# Refining a helical minibinder against Cation resistant determinant protein C

The target is Cation resistant determinant protein C from Rhodopirellula maiorica, and the sequence used here may represent just one domain of it. All structures and binding outcomes described here are computational predictions, and none has been measured.

Target sequence: MGAPIPVFNRNQGNIAAARAELVRACQDALRIENAIKARLAAVSRDYDSSLAAVSKYGNDILPNAADGLRLAETAYKAGETSFVQVLVARRTYFDTNLQFIASQAQLAQARARVDGYVLSGALEAMVDNSGDDSLRGLTFSQQ

Starting design: SLKEILERLIELAEESLEKFKKEDKDAPDEFKAEVEEEIKQMEDFVKKLAKSIEKYLKKLEKKENGSN

A model of the two together, with the target as the first chain:
């Protein structure tokens, strides 16, 4: 019964260490994958919201404000209303136009975050969430 | 480019403000205080928009130069 037990013990120890490293690597990969999914969902939601806002302002809110201003100016020039109605309509139109411009800026930024996520921003998010700098170069979309 | 788009949007906001100020100079005297208050609020909004865009552009430049 004098089998070379020390040889089998060394092989079993090496196999156990390799399995532990594999488990840790899998856990890191799952953590990174979940971080990517969460970031992608947030970036996509912000883009969709920004696009909806720009569309609503451009197709609905701003044209309606412009029509309201035109009508208010016409009524005032005809002597049918006071200047208060023109002032309110001018303010409404200007505020609406600035909100439209702001929404376009938000859309451009949200679009850039989506584009950066696809190309390189996903790696930045993984590094920020994981705290492991060795993962910064792992995506094939690095450039 | 994104920088050019955002800088153009700031310019459009400033142009819109100047047009409003020019058009409101013909307000009756009895409404001039209200017009001035509205112009001040609009100037504040344009300032906040421009500052927000400039802050974002500075962050973007740091990312392009630093590549963290």
């Amino acid at each position: 019964m004098g089998a070379p037990i020390p040889v089998f013990n060394r092989n079993q120890g090496n196999i156990a260490a390799a399995r532990a490293e594999l488990v840790r690597a899998c856990q890191d990969a799952l953590r990174i994958e979940n971080a990517i999914k969460a970031r992608l969902a947030a970036v996509s939601r912000d883009y969709d919201s920004s696009l909806a806002a720009v569309s609503k302002y451009g197709n609905d809110i701003l044209p309606n404000a412009a029509d309201g201003l035109r009508l208010a100016e016409t009524a005032y020039k005809a002597g049918e209303t006071s200047f208060v109605q023109v002032l309110v309509a001018r303010r409404t139109y200007f505020d609406t136009n600035l909100q439209f411009i702001a929404s376009q800026a938000q859309l451009a930024q949200a679009r850039a975050r989506v584009d950066g996520y696809v190309l390189s921003g996903a790696l930045e998010a993984m590094v920020d969430n994981s705290g492991d700098d060795s993962l910064r170069g792992l995506t094939f979309s690095q450039q | 480019s994104l920088k050019e788009i955002l800088e153009r949007l700031i310019e459009l906001a400033e142009e819109s403000l100047e047009k409003f100020k020019k058009e409101d100079k013909d307000a009756p005297d009895e409404f001039k205080a209200e017009v001035e208050e509205e112009i001040k609020q609009m100037e504040d909004f344009v300032k906040k928009l421009a500052k927000s865009i400039e802050k974002y552009l500075k962050k973007l430049e740091k990312k392009e130069n630093g590549s963290n």

The starting design is a 68-residue minibinder whose two helices, joined by a short loop, lie along a helical surface of the target. On the binder's first helix, L2, L6, L9 and A13 rest against a largely nonpolar stretch formed by target I101, Q104, A105 and A108. Further along, binder S16 hydrogen bonds to target N97, while L17 and F20 meet target F94. The helix ends beside target R90, which touches F20, hydrogen bonds to the backbone of E23 and forms salt bridges with D24 and D26.

At the turn, binder A27, P28 and F31 gather around target F83. The second helix then runs back, with E38, Q41 and M42 beside target R91, F45 and V46 on target L98, and L49, I53 and Y56 on target A102, A105 and Q109, respectively.

Each round mutates the working design, meaning the best one so far, and is judged against it.

## Round 1: K63L

With K63L, the design is expected to be a weaker binder. Position 63 lies near the end of the binder's second helix, and neither lysine nor leucine makes a lasting contact with the target there. Elsewhere, binder F20 gains contact with target Y93 and L49 loses target A102. A hydrophobic side chain with nothing to cover offers little benefit, though the contacts do not clearly explain the decline. The working design keeps K63.

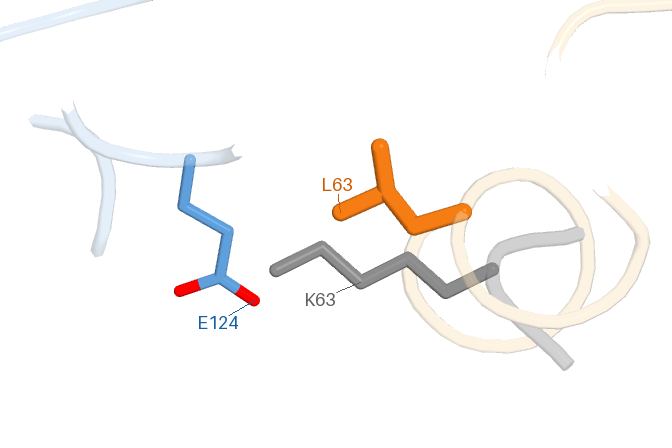
K63L near target E124, with the old side chain in gray, the new one in orange and target residues in blue. In every panel, a dashed line is a polar contact in that particular model; the description keeps to bonds found in a majority of the models.

## Round 2: A13S/L17F

The calculation strongly disfavors A13S/L17F. In the working design, these first-helix residues lie against target I101 and F94, respectively, but the variant cannot be placed on the target with confidence. Serine brings a hydroxyl to a nonpolar spot, and phenylalanine needs more room than leucine. Either could disturb the fit, and this round cannot separate them. Neither is kept.

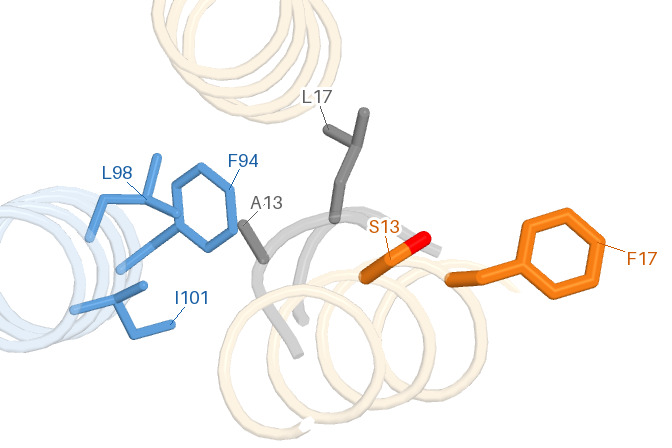
A13S/L17F overlaid on the earlier pose, with target F94, L98 and I101.

## Round 3: F31D

F31D is expected to make a much weaker binder. The original phenylalanine, early in the second helix, covers target F83 and V84. With aspartate in its place, no reliable bound arrangement emerges. A short, charged side chain is a poor substitute for a ring against these hydrophobic residues, so the likely cause is lost packing together with the cost of shielding a charge from water. F31 stays.

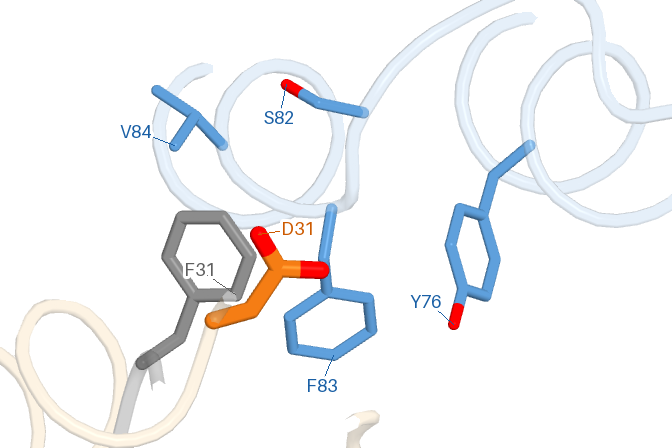
F31D beside target Y76, S82, F83 and V84.

## Round 4: F20A/F31E

The pair F20A/F31E is also heavily disfavored by the calculation. On the first helix, A20 still touches target F94 but no longer reaches R90. On the second, E31 retains target V84 and gives up F83. Binder V35 picks up target L87, evidently without making up the difference.

The result fits round 3, where an acid at position 31 was costly by itself, but the shortened side chain at position 20 may contribute too. Both mutations are discarded.

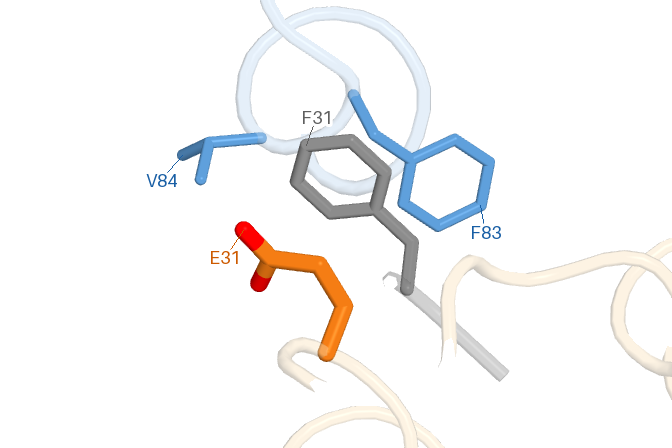
F31E, from the F20A/F31E variant, with target F83 and V84.

## Round 5: L17A

L17A gives a design that is expected to be a far weaker binder. Leucine at this first-helix position leans on the ring of target F94, and the alanine variant has no dependable pose. Alanine suits a helix well, so the trouble more plausibly lies in the missing hydrophobic bulk, which could support both the interface and the packing between the binder's helices. The leucine is retained.

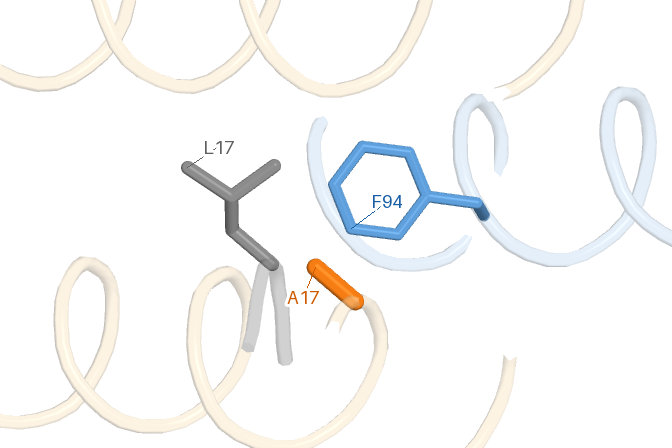
L17A superimposed on the earlier pose, next to target F94.

## Round 6: P28N/Y56N

For P28N/Y56N, the calculation is sharply unfavorable. Binder P28 normally sits in the loop against target F83, while Y56 rests on target Q109 near the opposite end of the interface. The variant's placement is too uncertain to assign new contacts. Losing proline may loosen the turn, and losing tyrosine removes a broad packing surface, but their shares of the damage are unknown. The working design is unchanged.

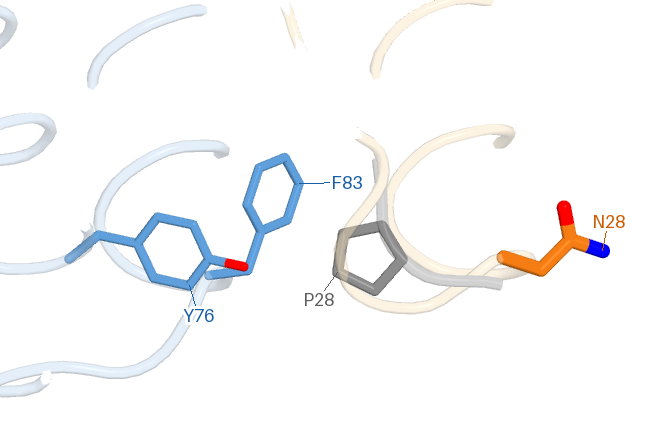
P28N, from the P28N/Y56N variant, overlaid on the earlier pose with target Y76 and F83.

## Round 7: L17K

A much weaker binder is expected from L17K. The leucine that touches target F94 becomes a long, flexible, charged residue, and again the complex cannot be modelled confidently. Taken with L17A, this suggests that the position needs hydrophobic bulk, which neither a methyl group nor lysine's slender chain adequately supplies. L17 remains.

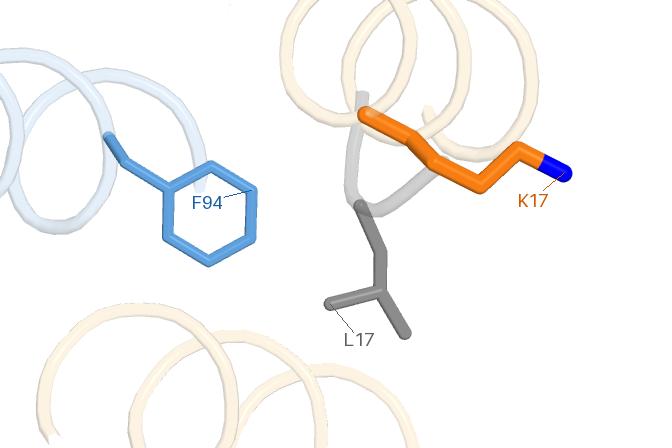
L17K set onto the earlier pose, beside target F94.

## Round 8: G66A

G66A is expected to yield a stronger binder. The position is at the tail of the second helix, where neither residue steadily touches the target. Contacts shift some distance away, as binder K19 and E23 meet target F94 and L17 loses it.

Alanine favors a helix more than glycine does and may steady the binder's end, but the contacts offer no direct explanation. The shift also hints that L17 matters for more than touching F94. G66A enters the working design.

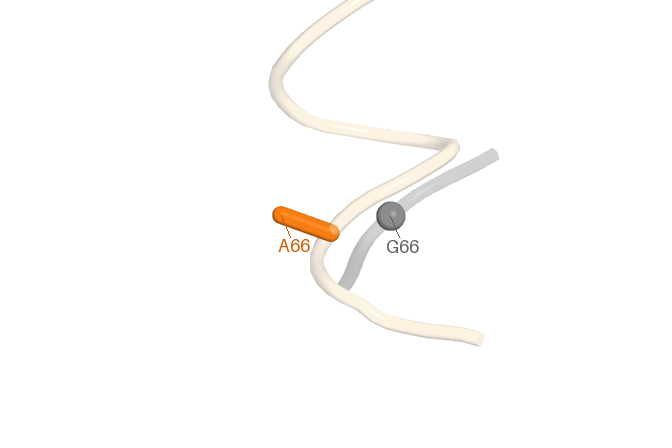
G66A, with no target residue close enough to be drawn.

## Round 9: E34R/Y56F

The calculation comes out strongly against E34R/Y56F. Both positions are on the second helix, where E34 only grazes target L87 and Y56 lies against target Q109. No trustworthy pose is found for the variant. Arginine adds positive charge near a surface that already carries target R90 and R91, while phenylalanine removes tyrosine's hydroxyl. Position 56 has again changed alongside another, so its own requirements remain unclear. Neither mutation is adopted.

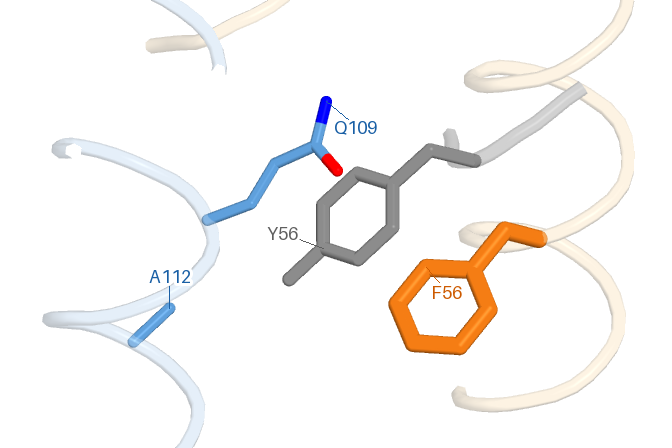
Y56F, from the E34R/Y56F variant, overlaid on the earlier pose with target Q109 and A112.

## Round 10: L6F

The L6F variant is expected to be a weaker binder. Leucine, near the start of the first helix, touches target A105, and the larger ring extends this contact to A108 and Q109. Meanwhile, binder L2 loses target A112, and K19 and E23 leave target F94 as L17 returns to it.

The ring may be propping the helix in a less suitable position. A side chain can touch more of the target and still make the whole design less favorable. L6 is kept.

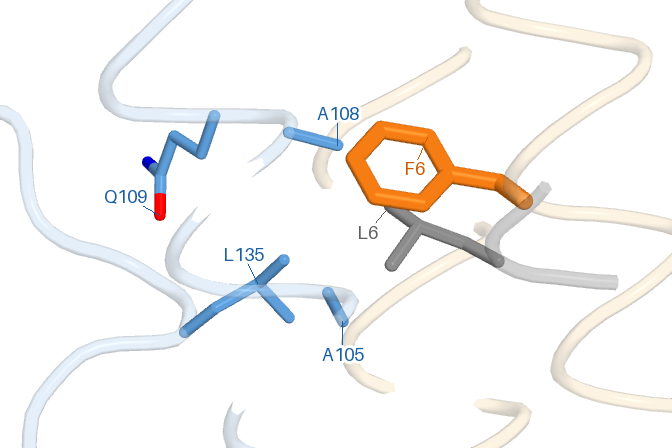
L6F among target A105, A108, Q109 and L135.

## Round 11: A13L

A13L is disfavored by a wide margin in the calculation. The first-helix alanine fits against target I101, whereas the leucine variant has no convincing placement. Both side chains are nonpolar, which points to size as the problem: there may be too little space here for a branched residue. The working design retains A13.

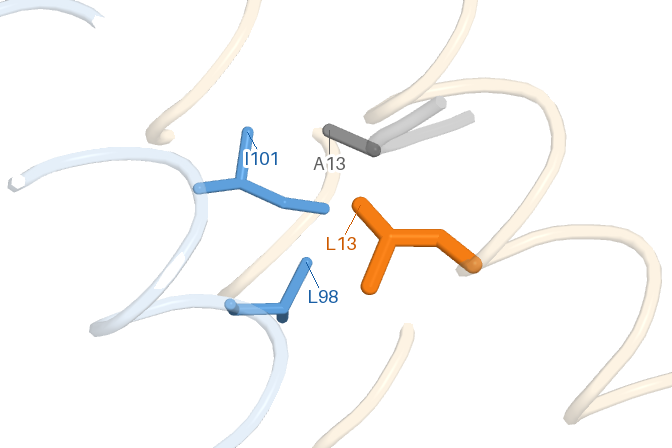
A13L superimposed on the earlier pose, with target L98 and I101.

## Round 12: S16N/M42A

With S16N/M42A, the design is expected to be a stronger binder. On the first helix, serine's hydrogen bond to target N97 gives way to asparagine packing against both F94 and N97. On the second, methionine had touched target R91, F94 and L98, and alanine keeps only F94.

The neighbors adjust as well. Binder L17 regains target F94, F20 reaches R91, and E23 settles against R90. Binder A13 loses target I101, and K19 and E23 move off F94. One reading is that a smaller residue at 42 and a slightly larger one at 16 let the helices fit better around F94. Neither mutation is tested alone, so the credit belongs to the pair, and both are carried forward.

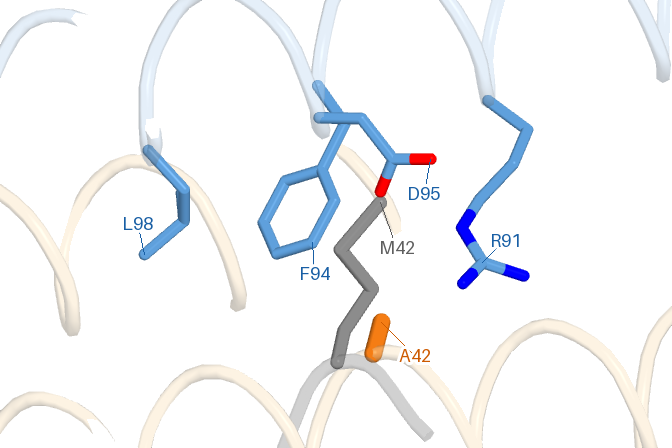
M42A, from the S16N/M42A variant, with target R91, F94, D95 and L98.

## Round 13: F45K

F45K leaves the predicted binding about the same. The second-helix phenylalanine lies against target D95 and L98, and lysine exchanges that packing for a salt bridge with D95. Binder N16 also loses its packing on target F94 and N97, and F20 loses R91. The new charge pair may offset these losses, since this lysine has an acidic partner within reach. With no clear gain, F45 stays.

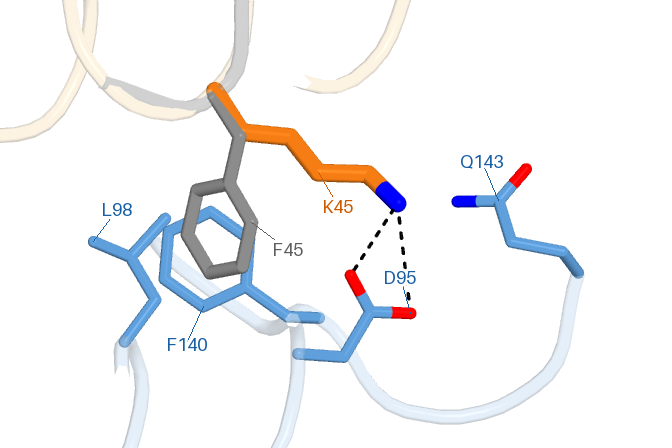
F45K with the old binder overlaid on the new pose, showing target D95, L98, F140 and Q143.

## Round 14: D26K/L49K

D26K/L49K is expected to be a far weaker binder. D26, at the end of the first helix, forms a salt bridge with target R90, and L49, on the second, covers target I101 and A102. The variant yields no reliable complex. One lysine could turn attraction into repulsion, and the other puts a charge on a nonpolar patch. Either might be enough, and both are rejected.

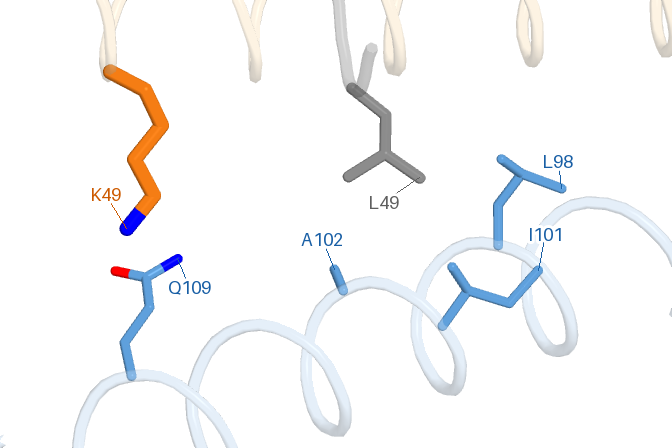
L49K, from the D26K/L49K variant, overlaid on the earlier pose with target L98, I101, A102 and Q109.

## Round 15: A27K

The calculation weighs heavily against A27K. Alanine in the binder's loop nestles against target F83, and with lysine the binding geometry becomes uncertain. A long, charged side chain probably fits poorly in this compact hydrophobic contact, though size and charge cannot be told apart here. A27 is retained.

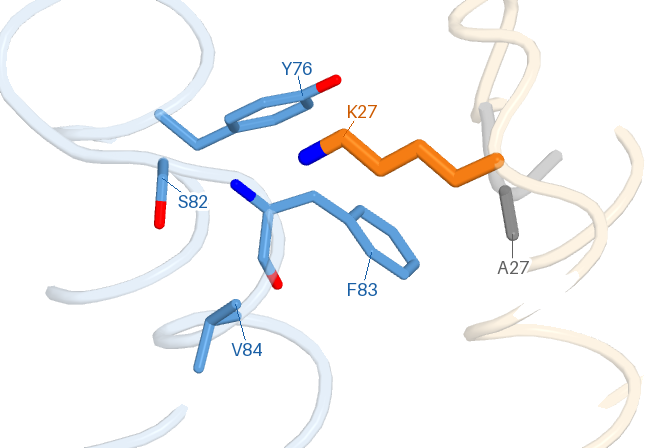
A27K set onto the earlier pose, with target Y76, S82, F83 and V84.

## Round 16: E23D/E38K

The calculation rates E23D/E38K roughly level with the working design. On the first helix, D23 preserves both the packing against target R90 and the hydrogen bond to it, which uses the binder's backbone and so need not depend on the side chain. On the second, K38 still touches target L87, but a salt bridge with R91 is replaced by two nearby positive charges. Binder E34 gains contact with target L87.

The charge reversal is surprisingly well tolerated in this pair, perhaps because water screens it. Neither mutation is carried forward.

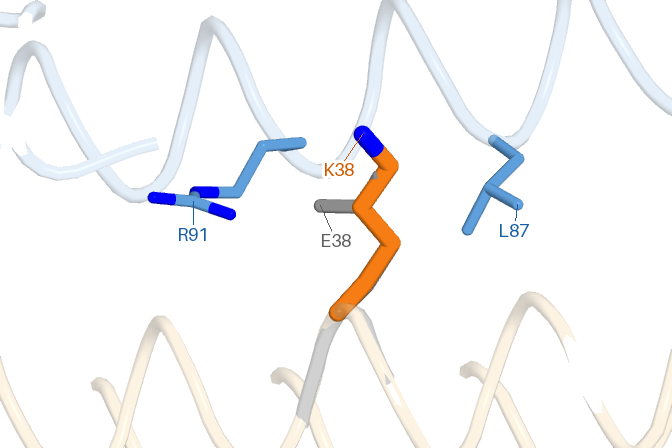
E38K, from the E23D/E38K variant, with the old binder overlaid on the new pose beside target L87 and R91.

## Round 17: F20Q

F20Q is expected to bind about as well as the working design. The first-helix phenylalanine spans target R90, R91 and F94, while glutamine touches only F94. Binder N16 trades its packing on target F94 for hydrogen bonds to that residue's backbone and to N97, and A13 regains target I101. Binder L17 loses target F94, and V35 loses L87.

The new polar contacts may compensate for the missing ring. This tolerance is consistent with F31E causing much of the loss in round 4, although alanine and glutamine need not behave alike. F20 stays.

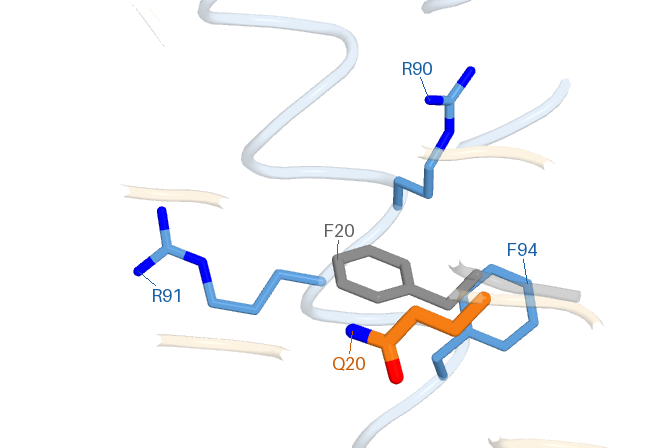
F20Q beside target R90, R91 and F94.

## The resulting design

The best design is the one from round 12, carrying S16N/M42A/G66A. It has a confidently modelled interface and is expected to be a much stronger binder than the starting design.

Final sequence: SLKEILERLIELAEENLEKFKKEDKDAPDEFKAEVEEEIKQAEDFVKKLAKSIEKYLKKLEKKENASN

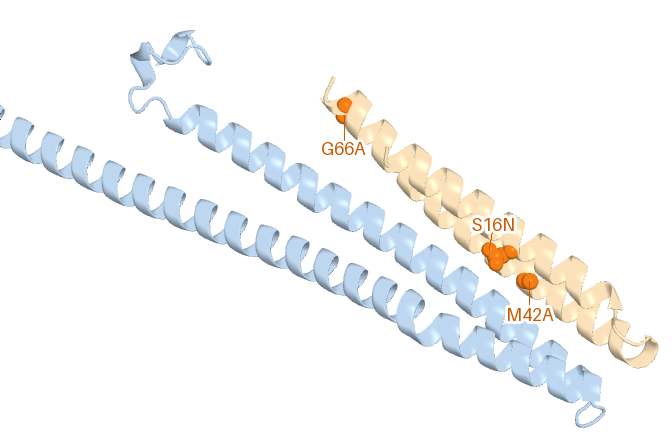
The whole final complex, with the target in pale blue, the binder in pale orange and the side chains that differ from the start as orange spheres.

## What this target wants from a binder

The predictions favor close nonpolar packing along the target's helical surface. Around target F83 and V84, that means a small residue at binder position 27 and a hydrophobic ring at 31. Near target F94, they favor leucine at 17 and the combination of asparagine at 16 with alanine at 42. Toward target I101 and A105, alanine at 13 and leucine at 6 are preferred over the larger replacements tried. Alanine is also favored over glycine at 66, away from the interface.

The best model keeps binder D24 and D26 paired with target R90, along with the packing of P28, L49 and Y56, although none of these is tested alone. There is more freedom near the target's charged residues, where the calculation tolerates glutamine at binder position 20, lysine at 45, and E23D/E38K together.

The predictions argue against an acid at binder position 31, lysine at 17 or 27, shrinking L17 to alanine, crowding positions 6 and 13, and placing leucine at 63, where it finds no steady partner on the target.